# A nanobody against a Thermomonosporaceae peptidase inhibitor of family I36

Target: MRKPFLEPLAAALLMVPSVAAVHAAKALWHGCPASRFCVWEGPDGTGRVAAYRDGTFDVAGQGLVGGGRSAWNRTGDRWCWLPVSGRAFTGGRLDPGQALTATTVRAAHRPDRHHCVP

Starting nanobody, numbered sequentially along the chain like the target: QVQLVETGGGLVQPGGSLKLSCAASGSILNLYMMGWYRQAPGKQRELVATMNDGGTSYSEDSVKGRFTISRDNAKNTVYLQMNSLKPEDTAVYYCNALGRGRIARFYWGQGTQVTVSS

Structure prediction before any mutation:
């Protein structure tokens, strides 16, 4: 997903991983600001993190090549997510305050008009 | 359903110490991660320290050497020993926790105020 007006700045602010990313491999669920949907490279909120205000069609655009392995919905809204497989019906929803602890994630966004399909 | 209750906040002089506690209660207590965040006035809530149920921990650089996270898994309680307190540590400190499961929920306490001033 690309929204040049608003989304790239938020992703860039959070996708500046450094040598401290080695520390984040032990720092479970670090780097997710409030009111964001966050996706981590590793399970259990480890590794590099990307934070989204409006969503993404592919987390690789923020440097998570091969997808993410955990996520946390810190927004007030339901989000839909898709695994790395790319099959829409193999994804799910993630309600406010919920986390995917060890599940691949390629895409995530708020529902448009319908429920997240199974 | 999990409730988190923080205690141990208060007013302390620079260089002083406080120990925060956060006790979890509820019908299902299988907490994988417990941690501490803080929010100063006008700032975003930021991570301070986390610890998983195996004892692996992380602390932000700004508090390393001064703050120590620990937990008693049998009591579902996490602690934050805060030494050498500085005025910039002034904030509301929030406990959080994450249960086990592929889809899990983060729980938050209501916070306890820590104020460091002369």
């Amino acid at each position: 997903m690309r929204k040049p007006f608003l989304e790239p700045l938020a992703a860039a602010l959070l996708m500046v991983p450094s040598v401290a990313a080695v520390h984040a491999a032990k720092a479970l669920w670090h780097g997710c600001p409030a009111s964001r949907f966050c996706v981590w490279e590793g399970p259990d909120g480890t590794g590099r993190v990307a934070a989204y205000r409006d969503g993404t069609f592919d987390v690789a655009g923020q440097g998570l090549v091969g997808g993410g392995r955990s996520a946390w919905n810190r927004t007030g809204d339901r989000w839909c997510w898709l695994p790395v497989s790319g099959r829409a019906f193999t994804g799910g929803r993630l309600d406010p305050g919920q986390a995917l602890t060890a599940t691949t994630v390629r895409a995530a966004h708020r529902p448009d008009r319908h429920h997240c399909v199974p | 359903q999990v409730q988190l209750v923080e205690t141990g906040g208060g007013l302390v002089q620079p260089g002083g110490s406080l120990k925060l506690s956060c006790a979890a209660s509820g019908s299902i207590l299988n907490l994988y991660m417990m941690g501490w965040y803080r929010q100063a006035p006008g700032k975003q809530r930021e991570l301070v320290a986390t610890m998983n149920d195996g004892g692996t921990s992380y602390s932000e650089d700004s508090v390393k050497g001064r703050f120590t996270i620990s937990r008693d898994n049998a009591k579902n309680t996490v602690y934050l020993q805060m030494n050498s307190l500085k005025p910039e540590d002034t904030a509301v400190y929030y406990c959080n926790a994450l249960g086990r499961g592929r889809i899990a929920r983060f729980y938050w306490g209501q916070g306890t105020q820590v104020t460091v001033s002369s």

All structures and effects described here are predicted by a structural model, and none has been verified by experiment.

## Around the target's Leu28, His30 and Thr101

Assuming the binder acquires Tyr58Phe and Gly101Thr, the complex is predicted to be far less stable than with the starting sequence, our initial template. In CDR2, Tyr58 rests against the target's Ala27 and His30; in CDR3, Gly101 hydrogen-bonds through its backbone to the target's Thr101. The mutant has no reliable pose, and either the missing hydroxyl or the new branched side chain could be responsible.

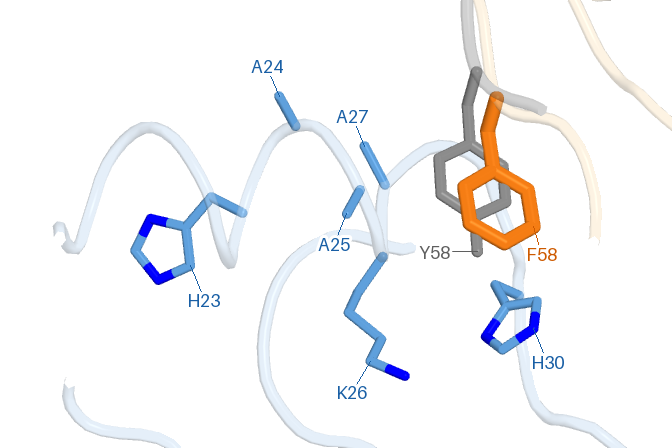
Tyr58Phe near target Ala27 and His30, with the old side chain gray, the new one orange and target residues blue. Throughout, dashed lines are the polar contacts of just the one model drawn; the description keeps to bonds found in a majority of the models.

What Tyr32Asn and Gly101Ala do together is boost predicted binding. CDR1's Tyr32 lies against the target's Leu28 and Asp44, whereas the smaller asparagine only grazes Asp44. Ala101 keeps its backbone bond to target Thr101. The binder's Met33 leaves Leu28, but its Thr50 gains a hydrogen bond to that residue's backbone and its Arg102 adds one to Thr101. The pair may let the loops settle better, and this mutant becomes the template.

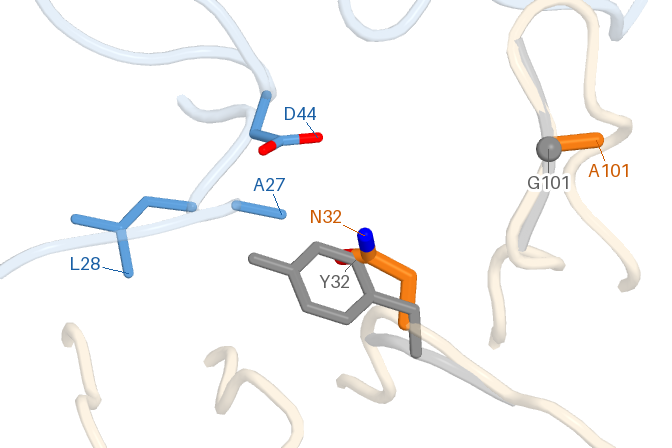
Tyr32Asn and Gly101Ala, with target Ala27, Leu28 and Asp44.

## Trp29 and its surroundings

Versus the template, the Ala104Met and Phe106Asn mutant is probably a much weaker binder. In CDR3, Ala104 and Phe106 pair backbone to backbone with the target's Ala99 and Gly97, like a strand joining a sheet, and the phenyl ring packs against target Trp29, Trp72 and Ala99. No convincing pose remains. Asparagine is a poor substitute for that ring, though methionine may also crowd the strand.

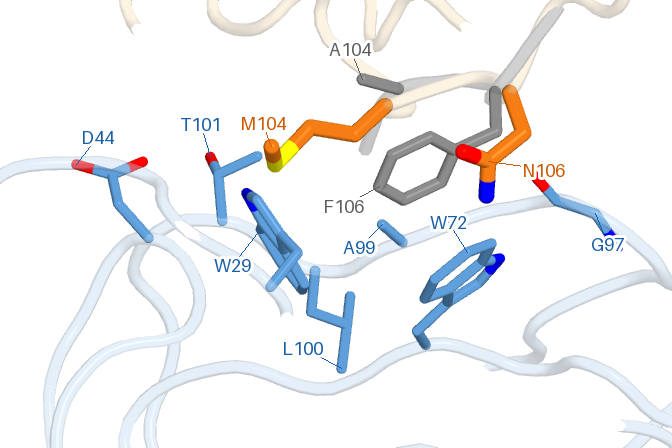
Ala104Met and Phe106Asn laid onto the template's pose, with target Trp29, Trp72, Gly97 and Ala99.

With Thr50Gly and Leu98Asn, the model flags a large possible loss of affinity and cannot place the binder with confidence. Glycine removes the CDR2 side chain that bonds to the target's Leu28 backbone. Asparagine puts a polar amide where CDR3's Leu98 covers target Trp29. Either loss could matter.

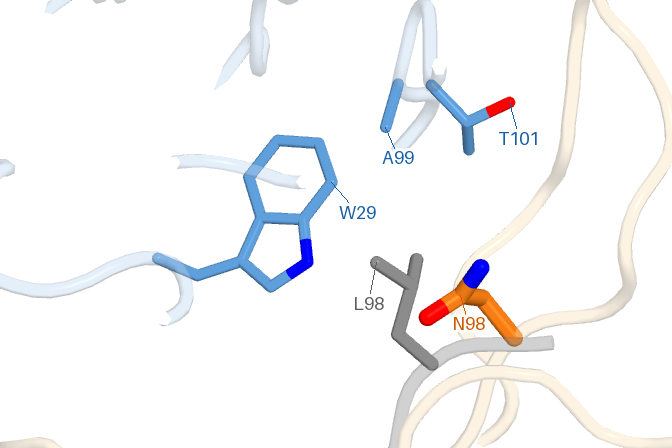
Leu98Asn with target Trp29, Ala99 and Thr101.

When Thr50Val and Arg105Gln are applied, predicted binding stays about the same. Valine, similar in shape to threonine, trades the hydrogen bond for packing on target Leu28. In CDR3, Arg105 bonds to the backbone of target Pro96, and glutamine bonds to Gly97 instead. Each old contact has a replacement, which may explain the tie. The template stays.

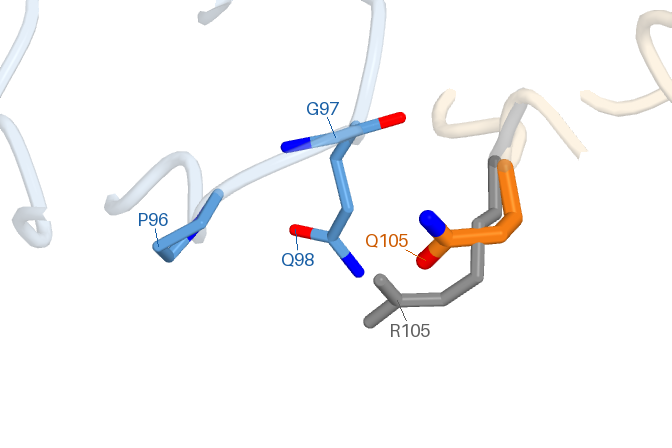
Arg105Gln with target Pro96, Gly97 and Gln98.

## Along the target strand at Gln98 to Leu100

If the binder takes Ser57Thr and Ile103Gln, the complex is expected to be much less stable. CDR2's Ser57 only brushes the target's Leu28, while CDR3's Ile103 packs against Leu100. One mutation adds a branch and the other a polar tip, but without a dependable pose the contacts cannot tell us which matters.

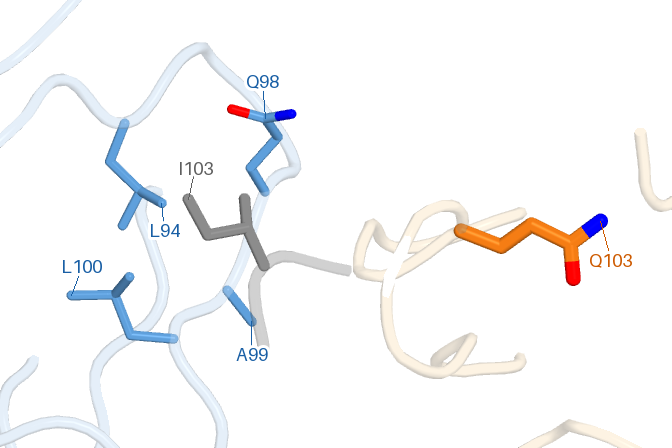
Ile103Gln laid onto the template's pose, with target Leu94, Gln98 and Leu100.

The effect of Gly99Pro with Ile103Gln is to improve predicted binding. Gln103 still packs on the target's Leu100, now reaches Leu94, and hydrogen-bonds to Gln98 and the Arg93 backbone. The binder's Leu98 and Arg105 also gain packing, on target Ala99 and Gln98 respectively. Binder position 99 makes no steady contact before or after, so proline may act by stiffening CDR3. Glutamine's value evidently depends on its company, and both mutations enter the template.

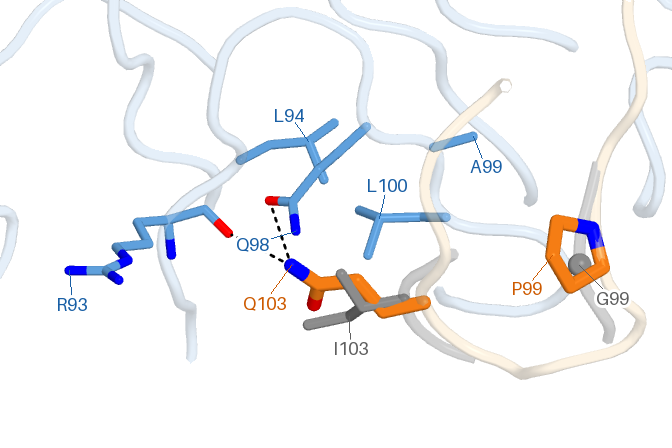
Ile103Gln and Gly99Pro, with target Arg93, Leu94, Gln98 and Leu100.

Against this new template, the Asp53Ser and Ala104Ser mutant is likely to bind far more weakly. CDR2 position 53 has no steady contact either way, and Ser104 keeps the backbone bond to target Ala99. The binder's Leu98 shifts from Ala99 to Thr101 on the target, and its Arg102 loses one bond to Thr101. That suggests a disturbed strand pairing, but hardly explains so large a drop.

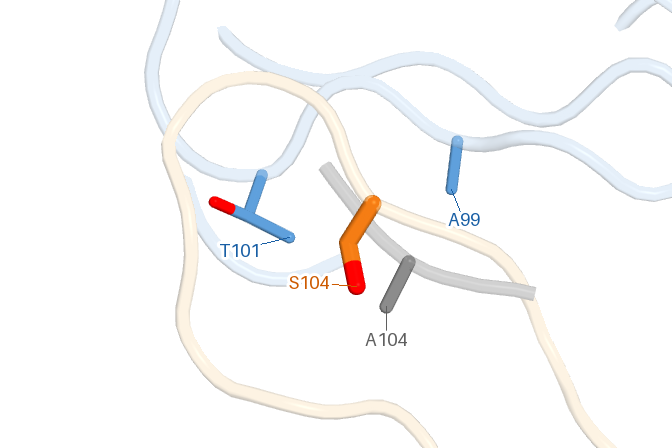
Ala104Ser with target Ala99 and Thr101.

## The Trp29 and Trp72 patch and the adjoining strand

For Asn96Arg with Leu98Glu, the forecast is a steep fall in affinity, with no credible pose. At the base of CDR3, Asn96 just reaches the target's Trp72, and Leu98 packs on Trp29 and Ala99. Both mutations bring charge to a largely nonpolar patch, where shedding water is probably costly.

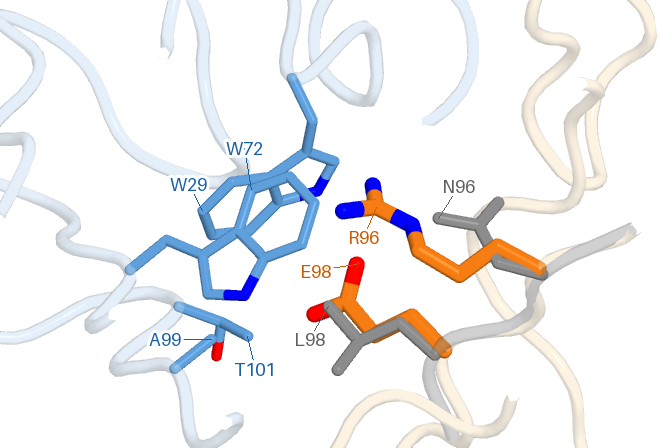
Leu98Glu and Asn96Arg laid onto the template's pose, with target Trp29, Trp72 and Ala99.

Once Ala104Leu and Phe106Met are introduced, the modelled association weakens sharply and the pose becomes uncertain. Both residues stay hydrophobic, so greasiness alone seems insufficient. Leucine may be too bulky opposite target Ala99, and flexible methionine lacks the flat face that Phe106 offers to Trp29 and Trp72.

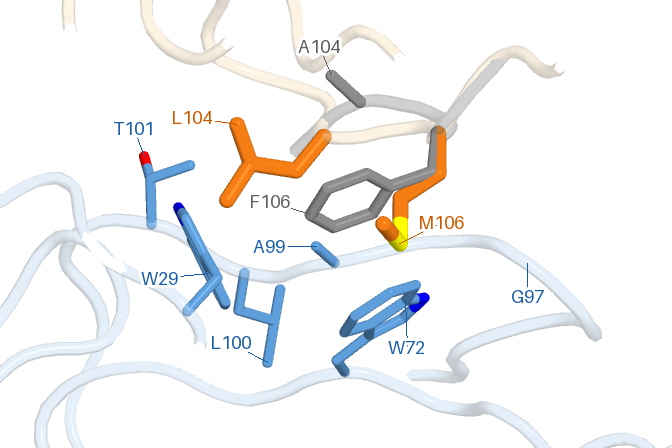
Phe106Met and Ala104Leu laid onto the template's pose, with target Trp29, Trp72 and Ala99.

Given Gly54Ile and Arg105Gln, the complex is predicted to be about as stable as before. CDR2 position 54 makes no steady contact with either residue. Gln105 keeps arginine's bond to the target's Pro96 backbone, adds one to Gly97, and packs on Gly97 rather than Gln98. A hydrogen-bond donor seems to suffice here, charged or not. The template is unchanged.

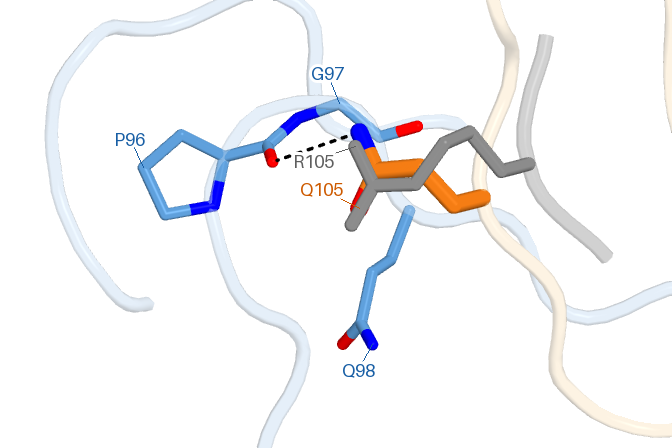
Arg105Gln beside target Pro96, Gly97 and Gln98.

What Asn32Ile and Phe106Tyr do is greatly reduce predicted binding, leaving no trustworthy pose. In the current template, Asn32 hydrogen-bonds to target Asp44, which an isoleucine side chain cannot do. Tyrosine keeps the ring at 106, but its hydroxyl may not fit by the target's tryptophans. The two effects cannot be separated.

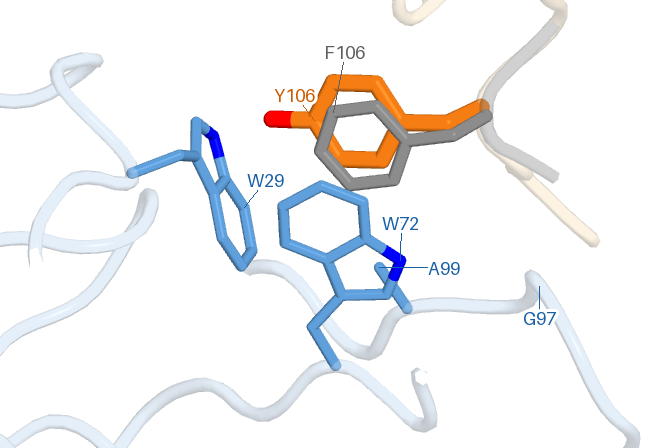
Phe106Tyr laid onto the template's pose, with target Trp29, Trp72, Gly97 and Ala99.

## The CDR2 rim and the CDR3 strand

Compared with the template, the Asn52Asp and Thr56Val mutant is probably the weaker binder. Asn52 has no steady contact, whereas aspartate sits against target Leu28. Thr56 skims the target's Ala25 and Leu28, and valine only Leu28. A carboxylate beside a leucine may be unfavorable, though these light contacts settle little.

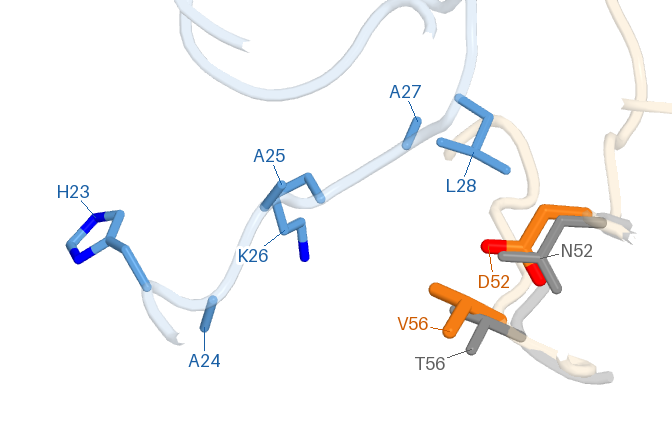
Asn52Asp and Thr56Val, with target Ala25 and Leu28.

Tyr58Leu with Ala104Lys raises the prospect of a major affinity loss, and the model finds no firm pose. Leucine removes the binder's aromatic ring from target His30, while lysine puts a long, charged side chain into the strand opposite target Ala99. Either could unseat the binder.

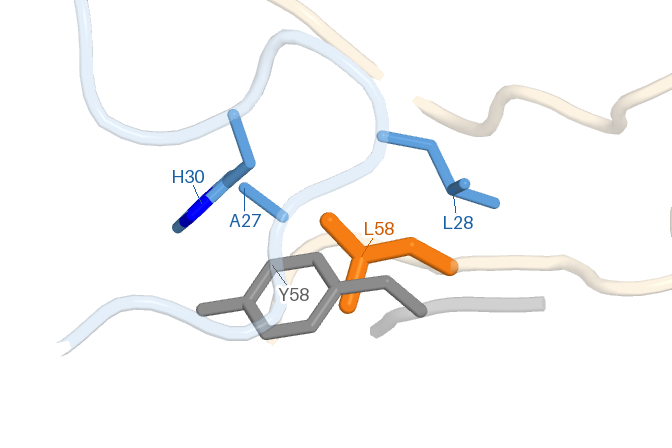
Tyr58Leu with target Ala27, Leu28 and His30.

With Arg102Lys and Phe106His in place, predicted binding weakens greatly, and the binder has no well-defined position. Arg102 pairs with the target's Thr101 and bonds to the Ala102 backbone; lysine keeps the charge but has fewer donors. Histidine is smaller and more polar than phenylalanine, and plausibly suits target Trp29 and Trp72 less well.

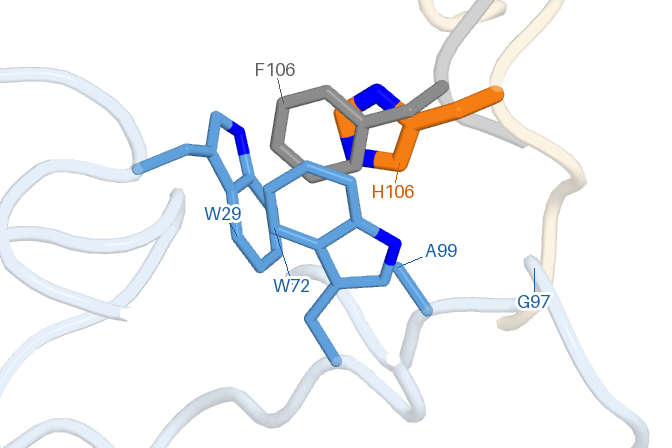
Phe106His with target Trp29, Trp72, Gly97 and Ala99.

Should the binder acquire Thr56Leu and Asn96Arg, the modelled complex is far less stable, again without a secure pose. The original residues only graze the target, Thr56 at Ala25 and Leu28, and Asn96 at Trp72. Both Asn96Arg mutants fare badly, which casts suspicion on a bulky cation there without isolating it.

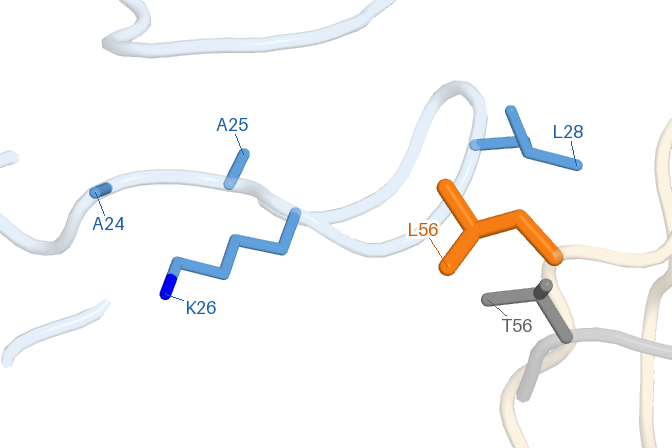
Thr56Leu with target Ala24, Ala25, Lys26 and Leu28.

The effect of Thr56Gly and Gln103Asn is a large reduction in predicted binding, with the pose left unresolved. Asparagine is one methylene shorter than glutamine and may be unable to reach target Arg93 and Gln98 while covering Leu94 and Leu100. Glycine removes only faint contacts with Ala25 and Leu28, but could loosen CDR2.

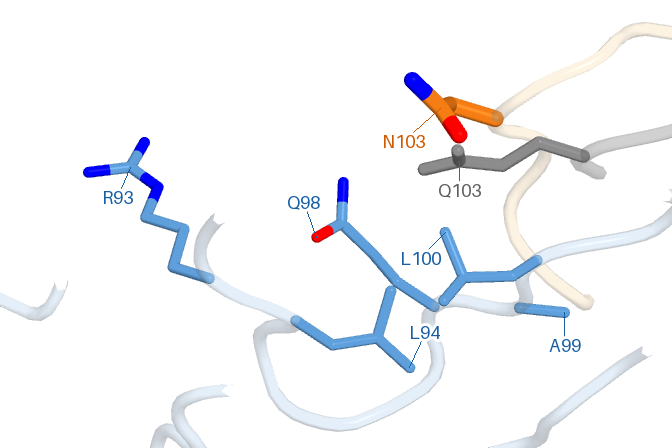
Gln103Asn with target Arg93, Leu94, Gln98 and Leu100.

## What this target wants

The best design carries Tyr32Asn, Gly99Pro, Gly101Ala and Ile103Gln. It is predicted to bind far better than the starting nanobody, although its interface is modelled with only moderate confidence.

Final sequence: QVQLVETGGGLVQPGGSLKLSCAASGSILNLNMMGWYRQAPGKQRELVATMNDGGTSYSEDSVKGRFTISRDNAKNTVYLQMNSLKPEDTAVYYCNALPRARQARFYWGQGTQVTVSS

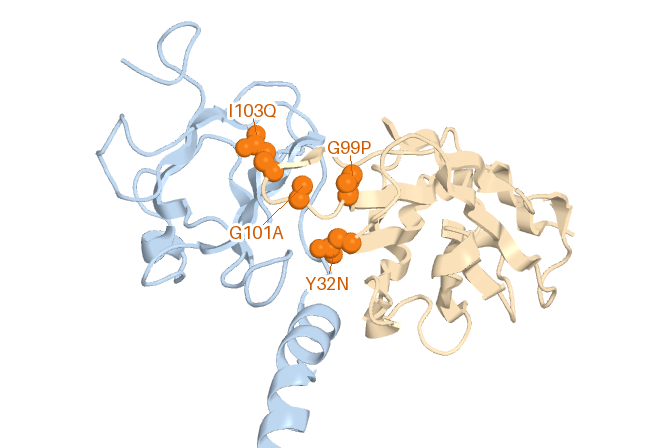
The whole final complex, with the target pale blue, the binder pale orange and side chains that differ from the start as orange spheres.

The predictions favor a CDR3 whose residues 102, 104 and 106 pair with the backbone of target Thr101, Ala99 and Gly97. Along it they favor alanine at 101 and 104, arginine at 102, glutamine at 103 together with proline at 99, and a donor such as arginine or glutamine at 105.

The target's Trp29 and Trp72 appear to want nonpolar cover, supplied by the binder's Phe106 and Leu98 with Met33, Tyr37 and Trp108. At the rim, the binder's Tyr58 and Leu47 lie against target His30, Asn32 bonds to target Asp44, and threonine or valine at 50 meets target Leu28.

The predictions argue against replacing Phe106 or Tyr58, enlarging Ala104, shortening Gln103, and placing a polar residue at 98 or arginine at 96. Since every mutant carries two mutations, these preferences for individual positions remain inferences.